# Nanobody variants against a thioredoxin-like protein

The target was a thioredoxin-like fold domain-containing protein from Granulosicoccus.

Target sequence: MLPELILYFREGCHLCEDMEQLLGELLEPDTFHLTRVDIDEDPVLRERYNVRVPVLSLVRLSQNRGSETGAHLEPIAVRSIADLPSDDEQIVLSEHFLDLEAVREALASYNRKLLAACTSPAE

Starting nanobody, numbered sequentially along the chain: QVQLQESGGGLVQAGGSLRLSCAASGSIDSIDLMGWYRQAPGKEREQVAGITPSGVTNYADSVKGRFTISRDNDTVYLQMNSLKPEDTAVYYCAAFRLPRDLLLPLEIYWGQGTQVTVSS

Backbone model:
């Protein structure tokens, strides 16, 4: 289960293109999923992100809905704009300029939490 | 270990140019990103520019169009044109290594810094 990154972008944004190219150059492609969200396709996204793009976020691990134990974590799958996480379901890692240290630490922390959940006994 | 040595700093009048160089040595066989940072007195260190081995670059908004980063193997250059007094800072070279183990943090190596002073 790979971490899901969301890149909020706008067409013609050079900083957005730079951030996406750096991600592809610096991170192994099979270590994460990248969802590209064009903010101009939704008036709410446009209002929220207009001057902020590029924004890179990580979808938080959440408890599996319907699990009564609470010990099982699953990545939130983002399959469409309608499935985008709310603000408390994602962590902003970078705006405008790629913060490689923040991104790497967040991915490492995410993977450690996922591994711990797979090996932790139910309480 | 990676050692980074900056050079090319100095005093220049506003509107002038300087070229910074950063030579990497030591265990340099998997440096994934190199870049320039700067820190003015009383301010936090900020990113200026970065470059990948394939030549993908990025720049802070405050320097875009005036500064150009380039790379020749493990030596990185920063061409600084149209310098302003606001560019006065200590400039640091940085090198970044991403360990193959995804659970490990980024390795960051810093140079000692070179002073750039832009007089009006």
């Amino acid at each position: 289960m790979l971490p899901e990154l969301i890149l909020y972008f706008r067409e013609g944004c050079h900083l957005c293109e730079d951030m996406e190219q750096l991600l592809g150059e610096l991170l192994e492609p099979d270590t994460f999923h990248l969802t590209r969200v064009d903010i101009d396709e939704d008036p709410v996204l446009r209002e929220r992100y207009n001057v902020r793009v590029p924004v890179l976020s990580l979808v938080r691990l959440s408890q599996n809905r319907g699990s009564e134990t609470g010990a099982h974590l699953e990545p939130i799958a983002v399959r469409s704009i309608a499935d985008l996480p709310s603000d408390d379901e994602q962590i902003v890692l970078s705006e405008h300029f790629l913060d490689l240290e923040a991104v790497r630490e967040a991915l490492a922390s995410y993977n450690r939490k996922l591994l711990a959940a797979c090996t932790s006994p139910a309480e | 270990q990676v050692q980074l040595q900056e050079s090319g700093g100095g005093l220049v009048q506003a509107g002038g140019s300087l070229r910074l160089s950063c030579a990497a040595s030591g265990s340099i066989d998997s440096i994934d990103l190199m870049g320039w940072y700067r820190q003015a007195p009383g301010k936090e260190r900020e990113q200026v520019a970065g470059i990948t081995p394939s030549g993908v670059t990025n720049y802070a908004d405050s320097v875009k169009g005036r500064f150009t980063i380039s790379r020749d193997n493990d030596t990185v250059y920063l061409q600084m044109n149209s310098l302003k007094p606001e560019d006065t800072a200590v400039y640091y070279c940085a090198a970044f290594r991403l360990p193959r183990d995804l659970l490990l943090p980024l390795e960051i190596y810093w140079g000692q810094g070179t002073q750039v002073t832009v007089s009006s």

All structures and effects on binding here are a prediction model's presumably reasonable guesses, not measurements.

## 1. N58→Q and L98→I

The binder's N58, in CDR2, lay against target D18 and L22, and its L98, in CDR3, against target L26 and R104. With both replaced, predicted binding was stronger, and this variant became the current lead.

Q58 touched target L22, F97 and L98 and hydrogen-bonded to that leucine's backbone, while binder I98 added target L100 to its contacts. Glutamine's longer reach and isoleucine's nonpolar fit may both have helped, although other contacts also shifted.

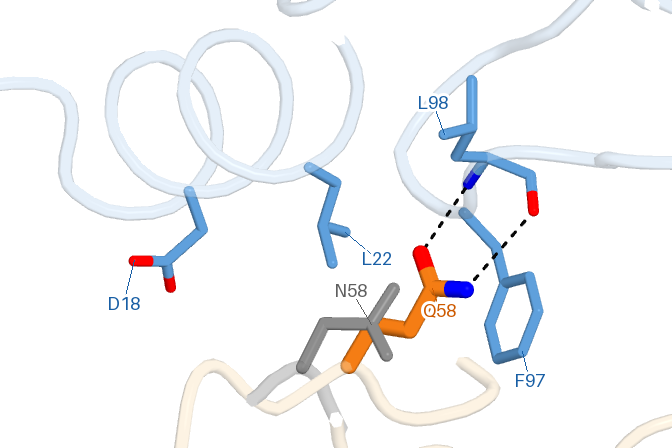
N58→Q near target D18, L22, F97 and L98, with the old side chain gray, the new one orange and target residues blue. Dashes in these pictures mark polar contacts in a single prediction; the text goes by what most predictions agree on, which may be fewer bonds.

## 2. L33→F and S54→P

Binder L33, in CDR1, touched target L26, and S54, in CDR2, hydrogen-bonded to target E25. The variant was predicted to bind far more weakly and was dropped.

F33 reached target L26 and L100, but P54 only grazed E25. Proline has neither a hydroxyl nor a backbone NH to offer a carboxylate, a plausible cause, though F33 may have contributed.

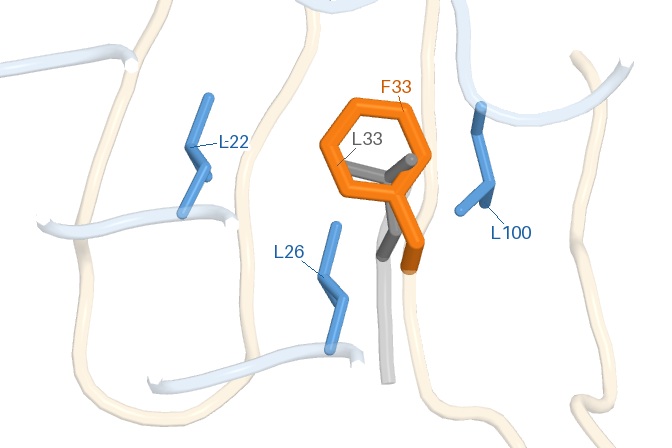
L33→F beside target L22, L26 and L100.

## 3. L102→I

In CDR3, binder L102 rested on target T31, R104 and L107. Predicted affinity increased with isoleucine, which was carried forward.

I102 kept R104 and L107 but lost T31, so the contacts do not explain the gain. Branching nearer the backbone may suit the loop's shape.

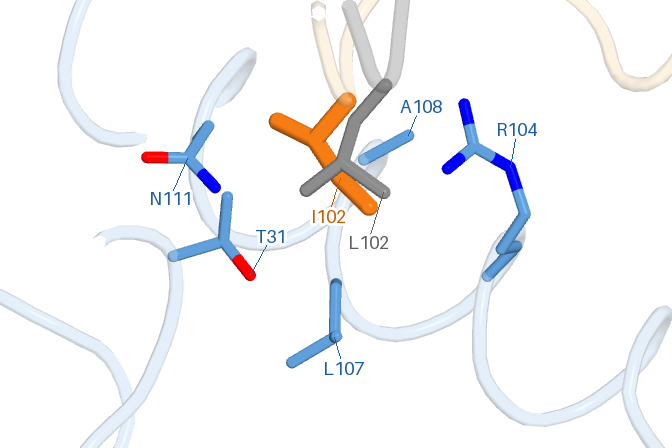
L102→I with target T31, R104, L107, A108 and N111.

## 4. T52→Q and L104→K

Binder T52, in CDR2, hydrogen-bonded to target E25, and binder L104, in CDR3, bonded through its backbone to target R104. The pair was computed to be highly unfavorable and was discarded.

No reliable binding arrangement emerged. Glutamine may have been too long for threonine's place, or lysine may have been repelled by the arginine.

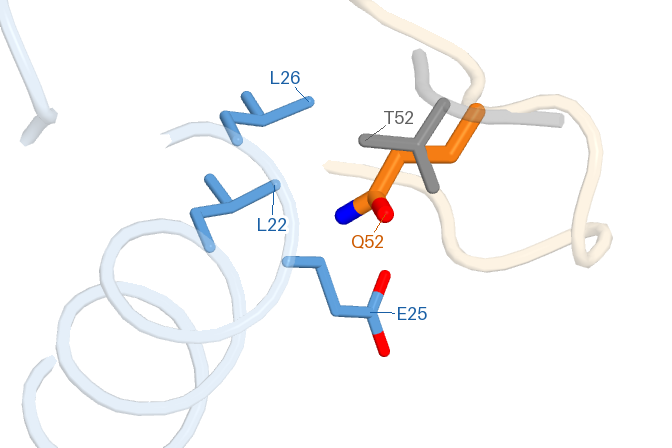
T52→Q near target L22, E25 and L26.

## 5. V56→L

The binder's V56, in CDR2, sat against target Q21 and L22. Leucine was predicted to be neutral, so the current lead stood.

L56 met the same two residues, suggesting that its extra carbon found little more to cover.

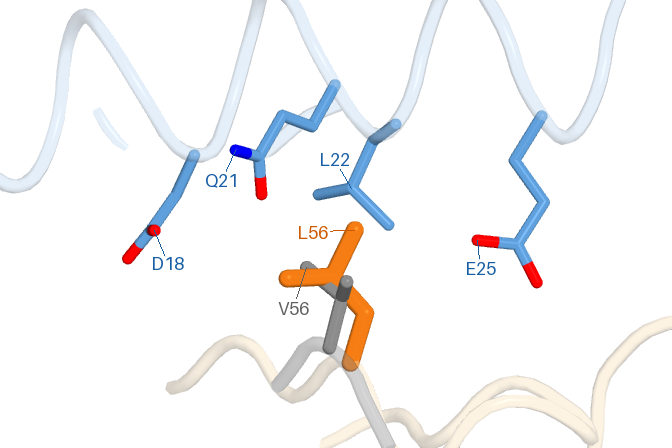
V56→L alongside target D18, Q21, L22 and E25.

## 6. R100→E and L104→E

Binder R100, in CDR3, formed a salt bridge with target E28, while binder L104 made its backbone bond to target R104. Predicted binding hardly changed, and neither replacement was kept.

E100 still touched E28 despite their like charges, and E104 retained the backbone bond. The salt bridge was perhaps worth little, as is common near solvent, though the replacements could have offset each other.

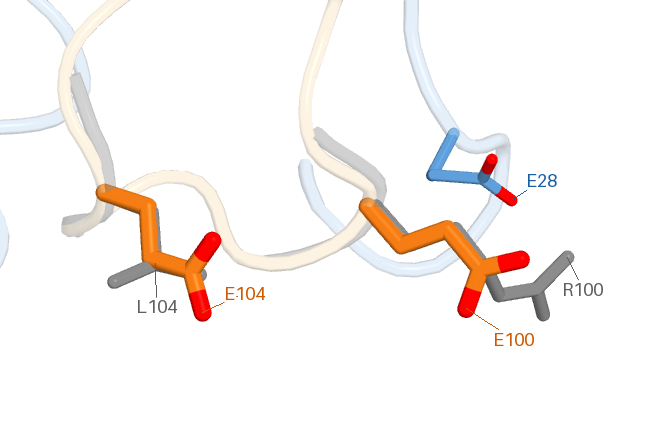
R100→E and L104→E, shown with target E28.

## 7. R100→S

Here only binder R100, the salt-bridge partner of target E28, was replaced. Predicted affinity stayed about level, and the current lead kept arginine.

S100 touched E28 without a charge, more direct evidence that the salt bridge contributed little.

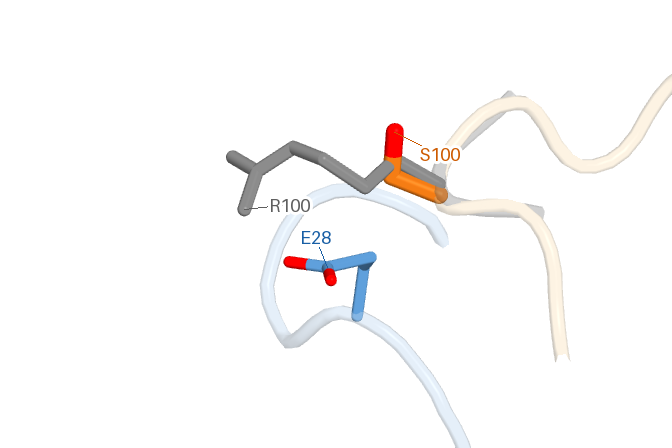
R100→S next to target E28.

## 8. S54→L and L104→W

Binder S54 hydrogen-bonded to target E25, and the backbone of binder L104 to target R104. Together the replacements were predicted to be neutral and were not adopted.

L54 lay against E25 and bonded to it through the backbone, an option proline lacked. W104 kept its backbone bond too, which probably explains the tolerance of such different side chains.

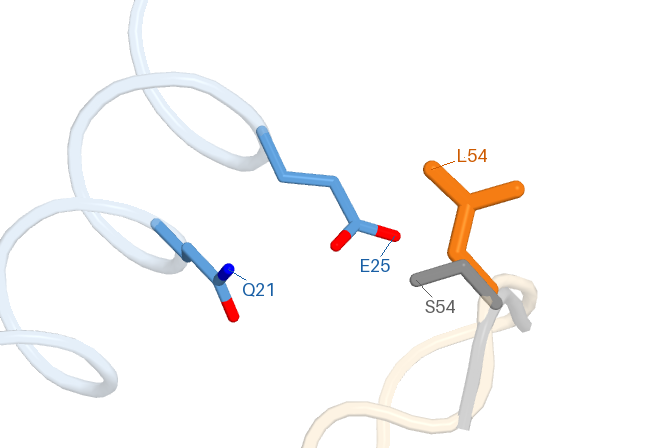
S54→L with target Q21 and E25.

## 9. Q58→K and L106→G

Binder Q58 touched target L22, F97 and L98, bonding to the last one's backbone. Binder L106, in CDR3, covered target L100, E101 and R104. Predicted binding was much weaker, and the variant was set aside.

The binder could not be placed with confidence. Lysine would bring charge into a nonpolar patch, and glycine would remove a well-connected side chain, so either could be responsible.

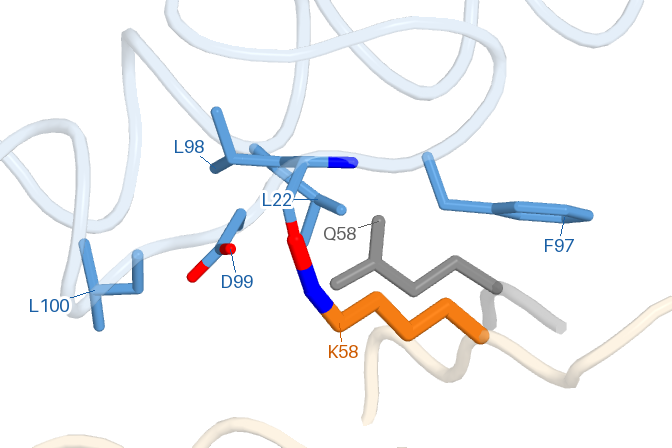
Q58→K near target L22, F97, L98, D99 and L100.

## 10. Y59→I and F96→H

Binder Y59, in CDR2, only brushed target F97, and binder F96, in CDR3, skimmed target L100 and E101. This variant was predicted to bind more tightly and became the current lead.

I59 remained marginal and H96 made no lasting target contact, but binder A60 now rested on F97. The benefit may have been indirect and cannot be assigned to either replacement.

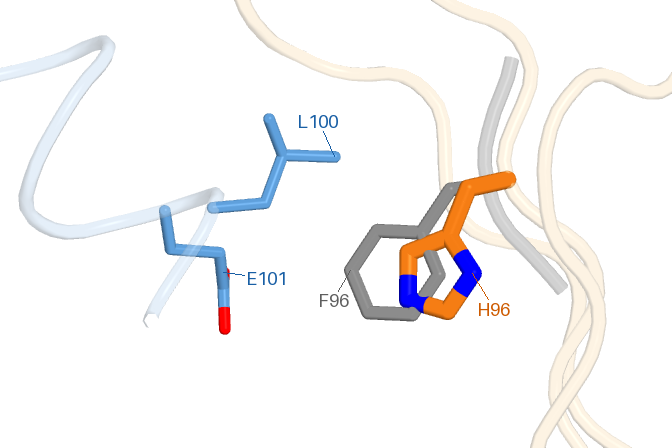
F96→H beside target L100 and E101.

## 11. L33→Y and V56→L

Binder L33 contacted target L26, and binder V56 met target Q21 and L22. The computed effect was negligible, leaving the current lead in place.

Y33 kept L26 and L56 also reached target E25, while binder Q47 lost a hydrogen bond to target D99. A ring apparently fitted at 33, casting more suspicion on the proline in variant 2.

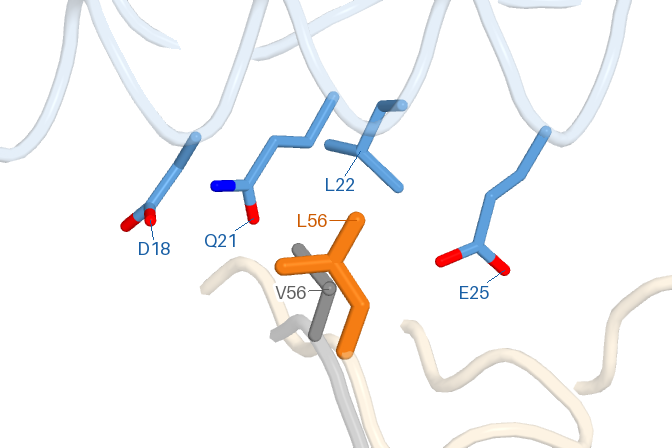
V56→L among target D18, Q21, L22 and E25.

## 12. D29→S and V56→L

Binder D29, in CDR1, had no persistent target contact, whereas V56 touched target Q21 and L22. Predicted affinity was essentially unchanged, and both replacements were left behind.

S29 also stayed clear of the target and L56 kept valine's partners, so there was probably little to gain.

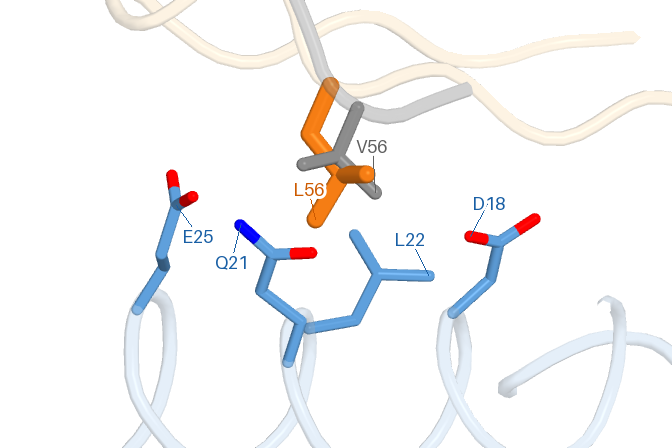
V56→L with target D18, Q21, L22 and E25.

## 13. V56→G and I102→L

Binder V56 covered target Q21 and L22, and binder I102 lay on target R104 and L107. The combination was predicted to be strongly deleterious and was not retained.

G56 scarcely reached the target, while L102 regained target T31. Reversing variant 3 likely cost something, and losing the nonpolar side chain at 56 plausibly added to it.

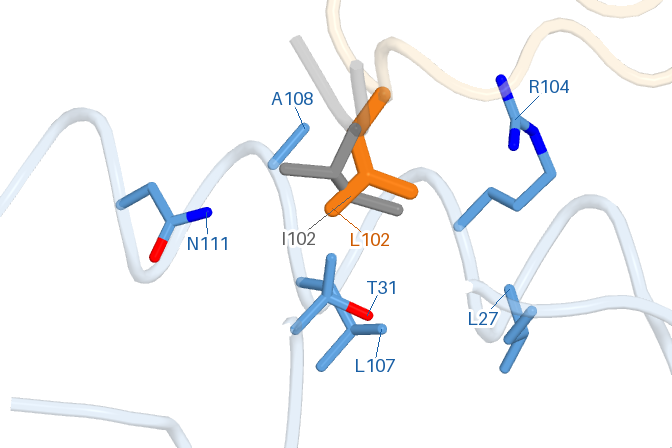
I102→L near target L27, T31, R104, L107, A108 and N111.

## 14. Q58→L and R100→L

Binder Q58 spanned target L22, F97 and L98, with its bond to the target backbone, and binder R100 touched target E28. Predicted affinity decreased sharply, so the current lead remained.

L58 kept only L22, binder Q47 lost target F97 and D99, and the leucine at 100 still touched E28. Since position 100 had tolerated serine, losing glutamine's hydrogen-bonding amide was the likelier cause.

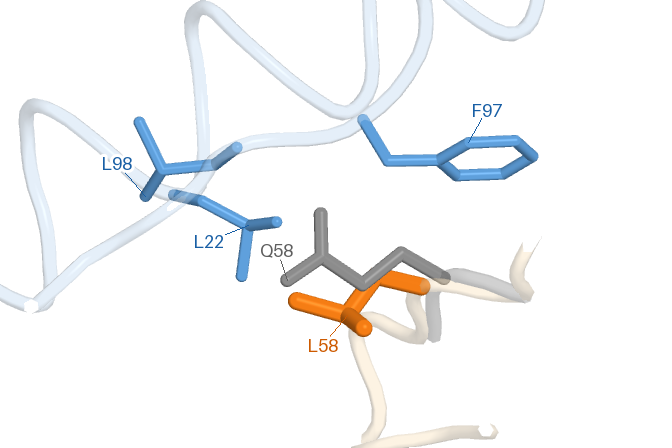
Q58→L beside target L22, F97 and L98.

## 15. I98→Y and R100→L

Binder I98 nestled against target L26, L100 and R104, and binder R100 against target E28. The variant was predicted to bind more weakly and was not carried forward.

Both new residues kept those partners, but binder L33 lost target L26, binder L106 lost target L100, and binder Q47 lost target D99. Tyrosine's bulk may have displaced its neighbors, though its effect was not isolated.

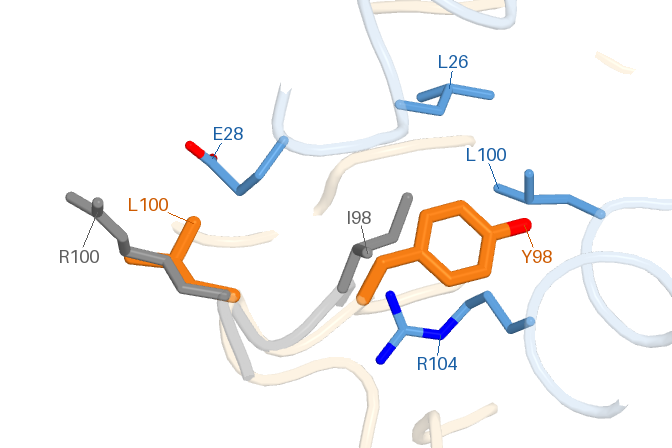
I98→Y and R100→L with target L26, E28, L100 and R104.

## The final design

Variant 10 was the best overall, carrying N58→Q, Y59→I, F96→H, L98→I and L102→I. Its interface was modelled with confidence, and its predicted binding was far stronger than the starting nanobody's.

Final sequence: QVQLQESGGGLVQAGGSLRLSCAASGSIDSIDLMGWYRQAPGKEREQVAGITPSGVTQIADSVKGRFTISRDNDTVYLQMNSLKPEDTAVYYCAAHRIPRDILLPLEIYWGQGTQVTVSS

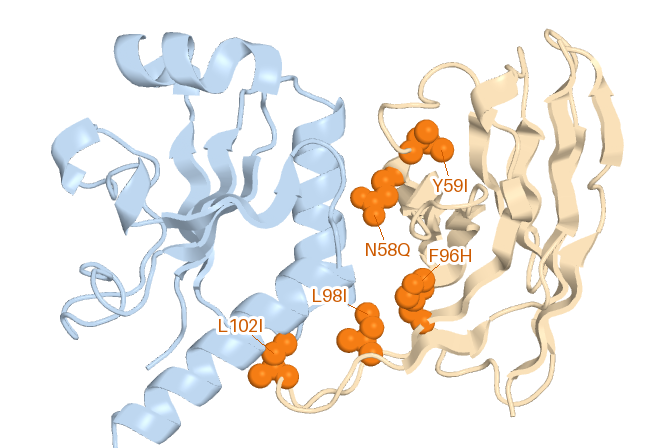
The final complex, with the target pale blue, the binder pale orange and side chains that differ from the start as orange spheres.

## What this target wants

The predictions favor nonpolar cover for target L22, L26, L100 and L107, supplied by valine or leucine at binder position 56, isoleucine at 98 and 102, and leucine at 106. They also favor glutamine at 58, reaching the backbone of target L98, and hydrogen-bond donors at 52 and 54 facing target E25. Target R104 is held by the backbone of binder residues 99, 101 and 104, whereas charge at binder 100 appears dispensable.

They argue against proline at 54, glycine at 56 or 106, lysine or leucine at 58, tyrosine at 98, and glutamine at 52 together with lysine at 104. Each warning comes from a paired replacement, so individual blame remains an inference.